# Swapping nanobody side chains against an AraC family regulator

Our target was an AraC family transcriptional regulator from Listeriaceae: PKKEAATSSKTSGEHKEIKQAIRYIKKNIHRSITLEEVANHVYLSPFYLSKLFKNELNINFINYVNEQKMLYAKEQLEKSDWAVHTIAKNLGFSRASYFCKVFKKEFKMTPKEYRDSLK

We began with this nanobody, numbered sequentially along its chain: QVQLQESGGGLVQAGGSLRLSCTASGRTSRIYAMGWFRQAPGKEREFVATVRLVSGITDYADSVKGRFTISRDNAKNTVYLQMNSLKPEDTAVYYCAASRAVSGSTASPYAYWGQGTQVTVSS

In silico complex, binder last:
């Protein structure tokens, strides 16, 4: 009995599955997060949850998760002297190089450049 | 624990320009997006523009596309709304809003709000 919403006219704040998905992502930000596991958590098909993110939040699921992780990374670069690879590992990235690519996509600079800009 | 302070509102003639500013203070490091909503008397609050502070990706209501530009200055924790070619129907209280999670075009995901600044466009 997976729910199929008919329209994109509902506000994102009124859709409980979106609120539940966002909360789940926040609680599990320190590890790899899949569309499938979040969909299961909110009792939706992966396909429907993916459409919900695009239609209600104007962002695909993977990009949303990465932007949220990049905000935590940004905070750690500001508050700590942790190595870039340690920050990446603590956010569930198996390869620091991929973490750096995602960070540069989101912030238009590398993690090192960002930290250096704060000095 | 985020405070938002708007400035830059006022009275302007139709066709004129105005720039609104919104400065965030407090625990601002995890703000995902900031944006502007507006509310005319007797009407519901409506989306105007939003910017994702990390990526700089913007979105606009159709009614303001081409006339309004949202921008950010992360060093000052400030976003701006440049409003050009103003029309009497742009008259409203403009509210700055901030979200830690999403940048949608609806009000409910925005947890923090300013007190608003009046923009009046005379004909």
């Amino acid at each position: 009995p997976k729910k199929e919403a008919a329209t994109s006219s509902k506000t994102s704040g009124e859709h409980k599955e979106i609120k539940q998905a966002i909360r789940y992502i926040k609680k599990n930000i320190h590890r790899s997060i899949t569309l499938e596991e979040v969909a299961n958590h909110v009792y939706l098909s992966p396909f429907y949850l993916s459409k919900l993110f695009k239609n209600e939040l104007n962002i695909n699921f993977i990009n949303y998760v990465n932007e949220q992780k990049m905000l935590y990374a940004k905070e750690q670069l500001e508050k700590s002297d942790w190595a870039v690879h340690t920050i990446a590992k603590n956010l569930g990235f198996s390869r620091a190089s991929y973490f750096c690519k995602v960070f540069k996509k989101e912030f238009k600079m590398t993690p090192k450049e960002y930290r250096d800009s704060l000095k | 624990q985020v405070q938002l302070q708007e400035s830059g509102g006022g009275l302007v003639q139709a066709g004129g320009s105005l720039r609104l500013s919104c400065t965030a203070s407090g625990r601002t490091s995890r703000i995902y997006a900031m944006g502007w909503f507006r509310q005319a008397p007797g009407k519901e609050r409506e989306f105007v523009a939003t910017v994702r502070l990390v990526s700089g990706i913007t979105d606009y209501a159709d009614s303001v596309k081409g006339r309004f530009t949202i921008s950010r200055d992360n060093a000052k924790n400030t976003v701006y709304l440049q409003m050009n070619s103003l029309k009497p129907e742009d008259t409203a209280v403009y509210y700055c809003a901030a979200s830690r999670a999403v940048s949608g075009s609806t009000a409910s995901p925005y947890a923090y709000w300013g007190q608003g600044t009046q923009v009046t466009v005379s004909s």

All the structures and outcomes here came from computer predictions, and none was measured.

## 1. R30→K

Our first mutant carried R30→K in the binder's CDR1, and predicted binding was weaker. Arginine had rested against target Y72 and formed a salt bridge with target E75. Lysine kept the charge but gave no reliable complex, so arginine's longer reach or flat tip may have mattered.

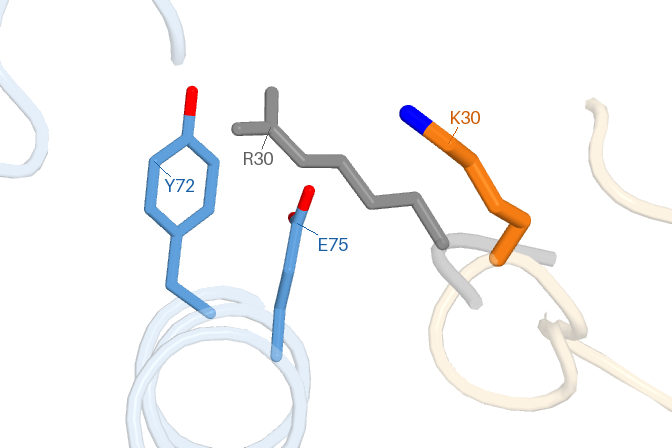
Binder R30→K beside target Y72 and E75, with the old side chain gray, the new one orange and target residues blue. These views use one predicted model apiece and draw its polar contacts as dashes; some don't hold up in repeat predictions, and the text doesn't count them.

## 2. R30→N, S55→H and V102→L

With R30→N, S55→H and V102→L, predicted affinity fell. These swaps removed the same arginine, enlarged a serine that grazed target E67 and E106, and lengthened a valine lying against target L57 and Y64. The mutant could not be placed confidently, and no single swap could be blamed.

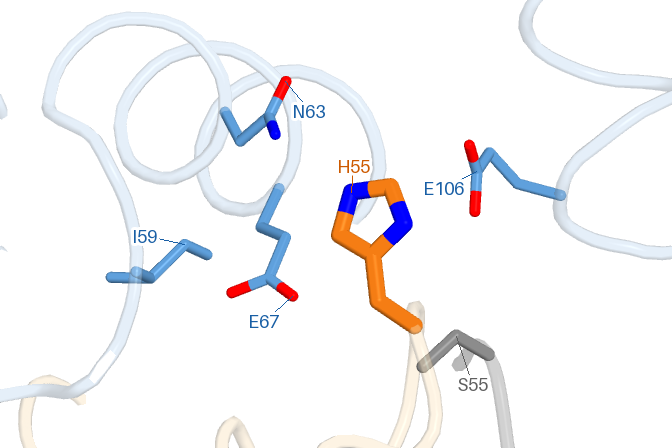
Binder S55→H near target I59, N63, E67 and E106.

## 3. S29→F and Y32→A

Next came S29→F and Y32→A, which were predicted to weaken binding. Binder S29 had only brushed the target, whereas Y32 had hydrogen-bonded to target E67 and leaned on L71. Losing tyrosine's ring and hydroxyl was a plausible cost, as was phenylalanine's bulk, but the new geometry was uncertain.

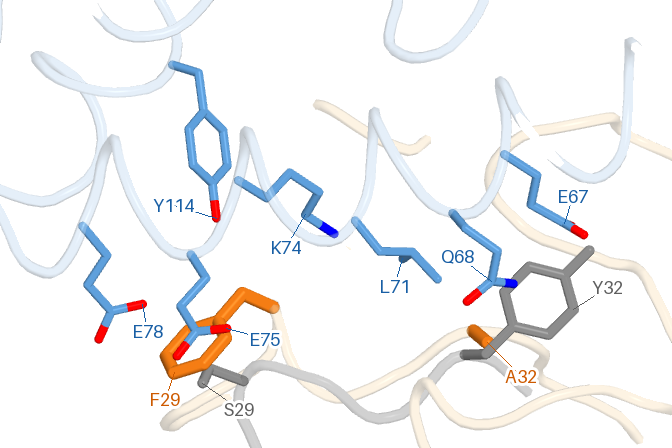
Binder S29→F and Y32→A near target E67, L71, K74, E75 and E78.

## 4. D59→T and A101→T

With D59→T in CDR2 and A101→T in CDR3, the modelled interaction got much stronger. Binder T101 kept the backbone hydrogen bond to target Y64 and reached target I22, whose hydrophobic side chain probably suited threonine's methyl group. Next door, binder R100 gained a backbone bond to target Q68.

Binder position 59 went from no steady contact to skimming target N58. That pointed toward CDR3, although the swaps were not separated. This mutant became the parent sequence.

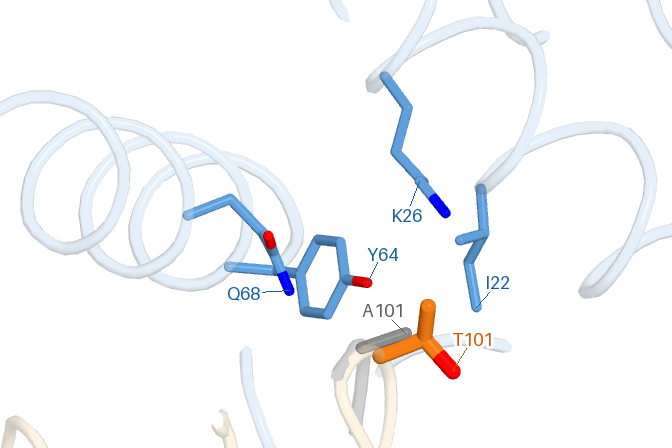
Binder A101→T among target I22, K26, Y64 and Q68.

## 5. Y32→A and R52→S

Pairing Y32→A with R52→S was expected to reduce affinity greatly. Both old side chains had held target E67, tyrosine by a hydrogen bond and arginine by a salt bridge. Their short replacements presumably could not reach that far, and no dependable binding arrangement emerged.

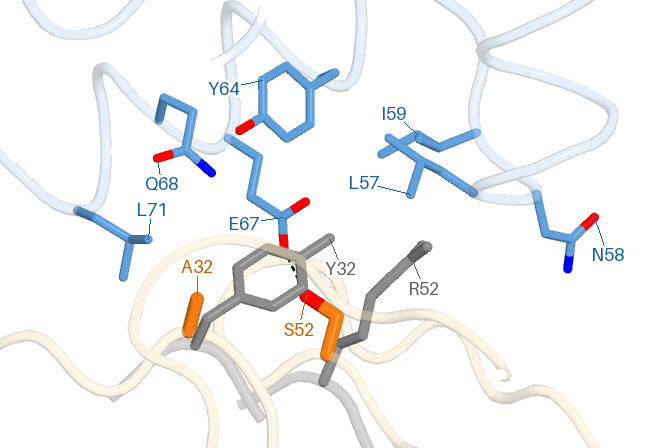
Binder Y32→A and R52→S near target N58, I59, Y64, E67 and L71.

## 6. T101→G

Predicted affinity fell sharply with T101→G alone. Threonine had touched target I22 while its backbone bonded to target Y64. Glycine removed the side chain and may have loosened this version of the loop, though the model was too uncertain to tell.

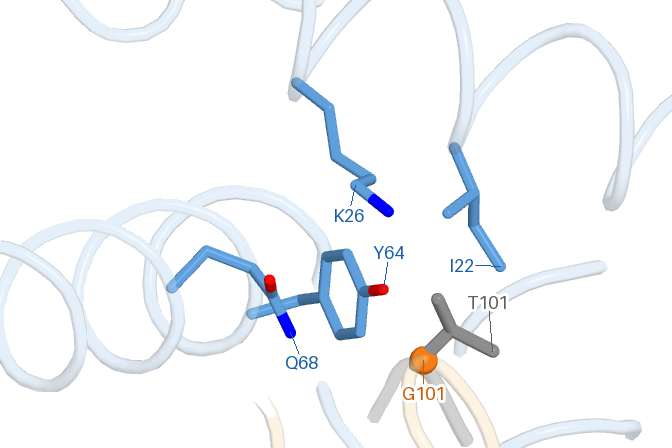
Binder T101→G beside target I22, K26, Y64 and Q68.

## 7. P109→D

Further along CDR3, P109→D was predicted to strengthen binding. Neither proline nor aspartate touched the target steadily, so the contacts did not explain the gain. D109 joined T59 and T101 in the parent sequence.

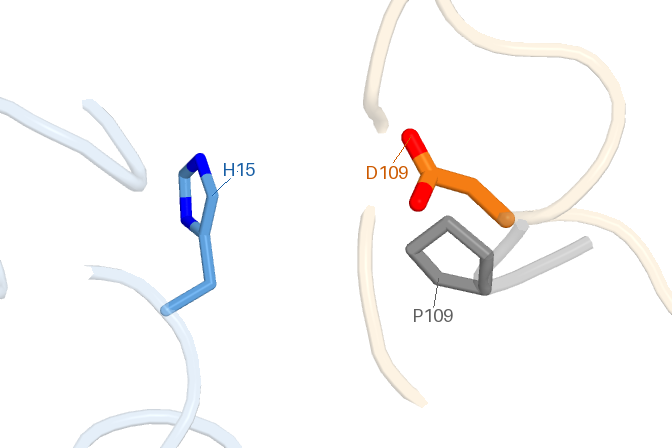
Binder P109→D with target H15.

## 8. Y32→A, V54→H and R100→T

For Y32→A, V54→H and R100→T together, predicted binding was far weaker. The nanobody shifted. Its alanine lost tyrosine's close fit against target Y64 and L71, and its histidine lay against target E106 and F107, giving up valine's contacts with E67 and L71. Binder T100 kept the backbone bond to target Q68, but binder R52 and S55 lost hydrogen bonds. New contacts elsewhere apparently did not compensate.

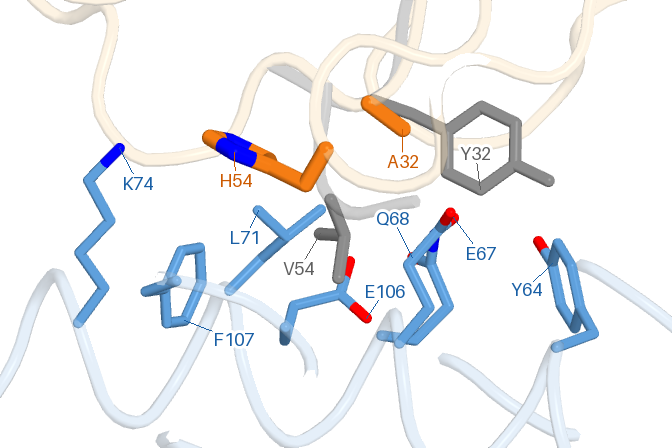
Binder V54→H and Y32→A near target Y64, E67, L71, E106 and F107.

## 9. V54→I and T101→V

The modelled interaction got much weaker with V54→I and T101→V. Yet binder I54 added target F107 to its contacts, and binder V101 kept all of threonine's. Binder R52 lost its salt bridge to target E67, while binder Y32 gained a hydrogen bond there. Extra bulk or the missing hydroxyl might have mattered, but the contacts explained so large a drop poorly.

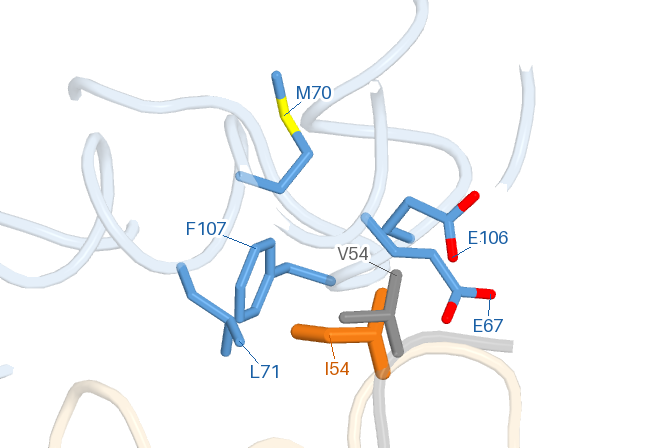
Binder V54→I among target E67, M70, L71, E106 and F107.

## 10. I31→Y and R52→V

Combining I31→Y with R52→V made predicted binding far weaker, leaving no trustworthy complex. Binder I31 had scarcely met target L71, while R52 had engaged target N58, I59 and E67. Valine offered neither arginine's charge nor its side-chain hydrogen bonds, making that swap the likelier cause.

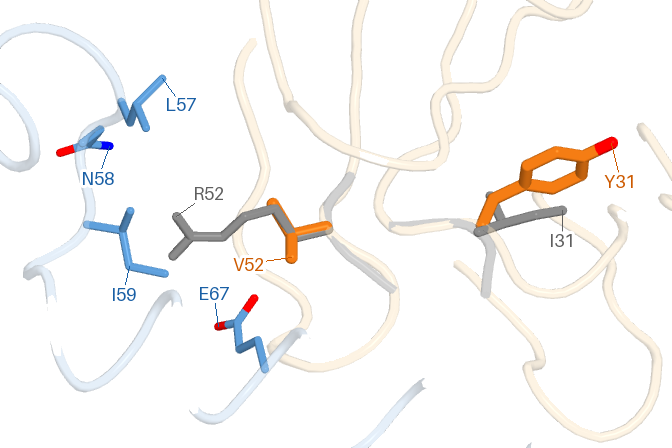
Binder R52→V and I31→Y overlaid on the parent's pose, with target L57, N58, I59 and E67.

## 11. R27→N, T101→P and V102→G

The trio R27→N, T101→P and V102→G was predicted to weaken binding severely. Binder R27 had only grazed target E75, but T101 had contacted target I22, K26 and Y64, and V102 had covered target L57. Rigid proline beside flexible glycine may have reshaped CDR3, although no convincing structure was available to check.

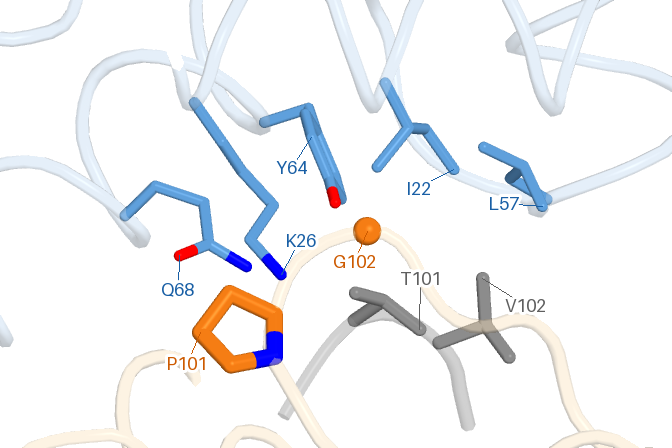
Binder T101→P and V102→G overlaid on the parent's pose, with target I22, K26, L57, Y64 and Q68.

## 12. T101→G

T101→G returned, now alongside D109, and predicted affinity fell steeply. This time we could follow the contacts. Glycine kept the backbone bond to target Y64 but lost the packing against I22 and K26. Binder R100 also lost its bond to target Q68, and binder R52 its salt bridge. Despite some gains elsewhere, this suggested that threonine had helped seat its neighbours.

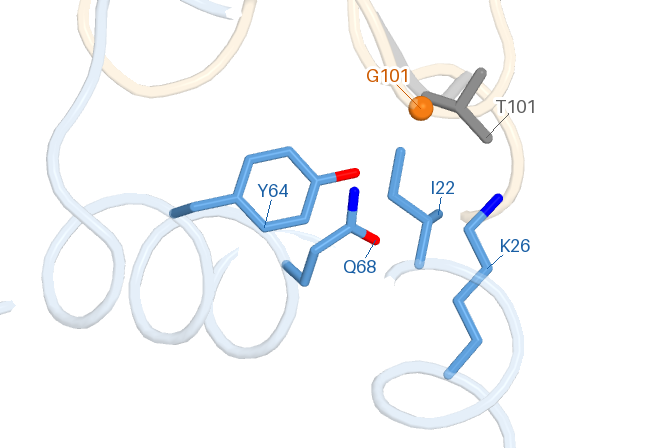
Binder T101→G near target I22, K26, Y64 and Q68.

## 13. R52→A

What about R52→A by itself? Predicted binding was much weaker. Arginine had bonded to the backbone of target N58, lain against I59 and paired with E67. Without it the nanobody found no well-defined position, and here the loss could be assigned to this one side chain.

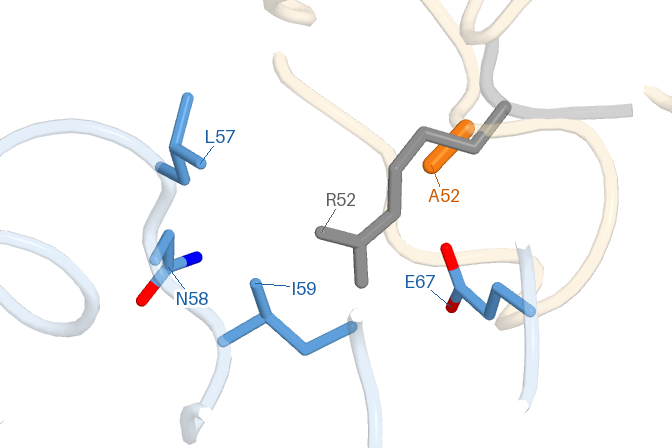
Binder R52→A beside target L57, N58, I59 and E67.

## 14. R100→G, T101→G and T106→R

With R100→G, T101→G and T106→R, predicted affinity rose. Binder G100 bonded through its backbone to target K26 as well as Q68, and G101 kept its bond to target Y64. Binder R106 packed against and hydrogen-bonded to target H15, where threonine had made no steady contact.

Remember that T101→G had twice been costly alone. Perhaps adjacent glycines let the backbone settle differently, or the new arginine outweighed the cost. Binder R30 and R52 both lost salt bridges, so those were dispensable in this setting. All three swaps entered the parent sequence.

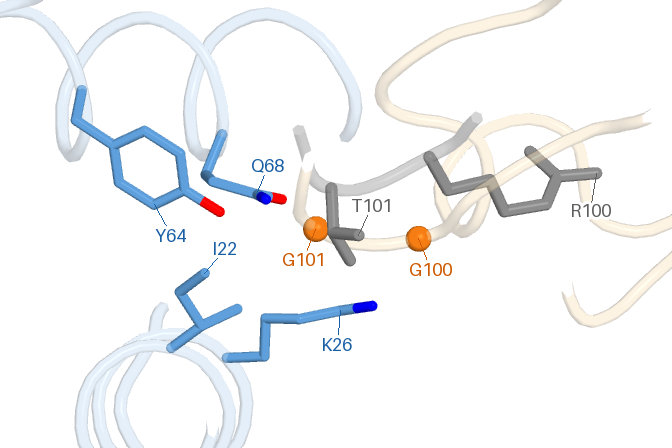
Binder R100→G and T101→G beside target I22, K26, Y64 and Q68.

## 15. V54→K and G100→N

V54→K with G100→N was expected to reduce affinity substantially. Valine had nestled against target M70, L71 and F107, a greasy place for a charge even with target E67 and E106 nearby. Asparagine might also have disturbed glycine's backbone bonds. Without a credible complex, both ideas remained conjecture.

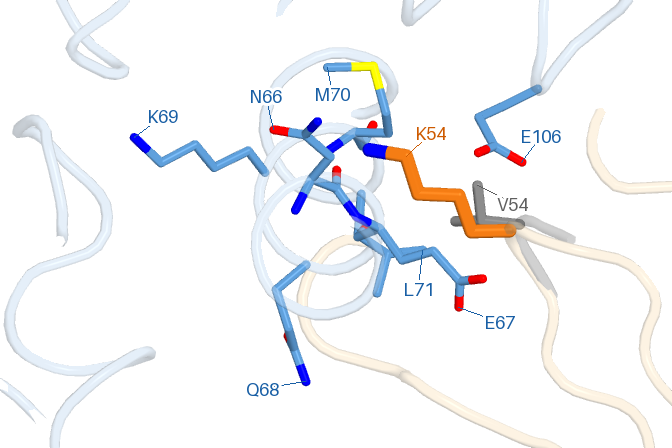
Binder V54→K overlaid on the parent's pose, near target E67, M70, L71 and E106.

## 16. V54→A

With V54→A alone, the modelled interaction got weaker. Alanine still touched target E67 and L71 but lost M70, E106 and F107, suggesting that it was too small for the patch. Binder R106 also let go of target H15, and the return of binder R52's salt bridge did not make up the difference.

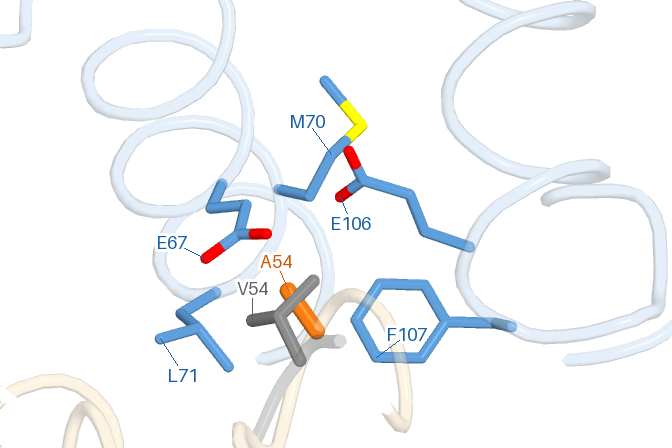
Binder V54→A among target E67, M70, L71, E106 and F107.

## 17. S29→D, R52→T and V54→T

Predicted affinity fell a long way with S29→D, R52→T and V54→T. Binder S29 had hydrogen-bonded to target E75, which aspartate could repel. The threonines removed arginine's reach to the backbone of target L57 and N58 and brought a hydroxyl to valine's hydrophobic site. Any of these could have contributed, as the binding geometry was unresolved.

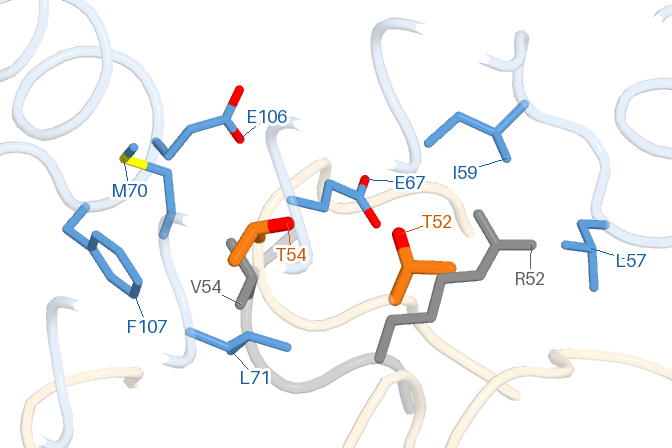
Binder V54→T and R52→T near target L57, I59, E67, M70, L71 and F107.

## What this target wanted from a binder

The best design was mutant 14, carrying D59→T, R100→G, A101→G, T106→R and P109→D, with a confidently modelled interface and far stronger predicted binding than the start: QVQLQESGGGLVQAGGSLRLSCTASGRTSRIYAMGWFRQAPGKEREFVATVRLVSGITTYADSVKGRFTISRDNAKNTVYLQMNSLKPEDTAVYYCAASGGVSGSRASDYAYWGQGTQVTVSS

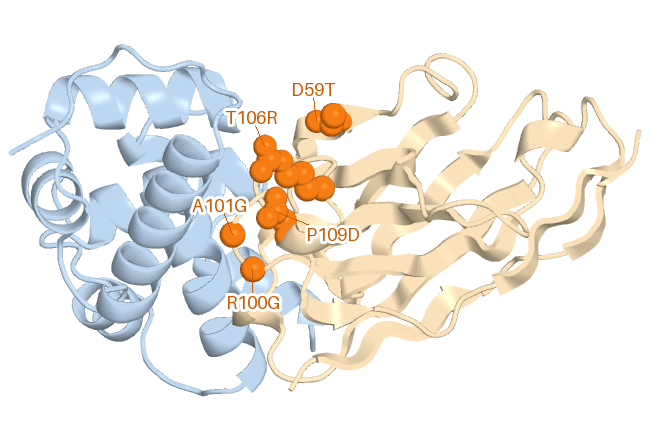
The final complex, with the target pale blue, the binder pale orange and side chains changed from the start as orange spheres.

So what did the predictions favor? In CDR2, they favored a long arginine at binder position 52, bonding to the backbone of target L57 and N58, and a compact hydrophobic valine at 54, against target M70, L71 and F107. In CDR1, they retained aromatic Y32 against target Y64, E67 and L71, and small, polar S29 beside target E75, though neither was tested alone.

In CDR3, they favored backbone bonds from binder positions 100 and 101 to target K26, Q68 and Y64, with binder V102 against target L57. Threonine suited 101 beside R100, whereas glycine was favored only together with G100 and R106. That arginine reached target H15, as did binder D109, which in the final model also paired with target K19.

The predictions argued against replacing binder R52, shrinking V54 or introducing G101 alone. Less directly, they discouraged stripping Y32 of its ring or making position 54 larger or more polar.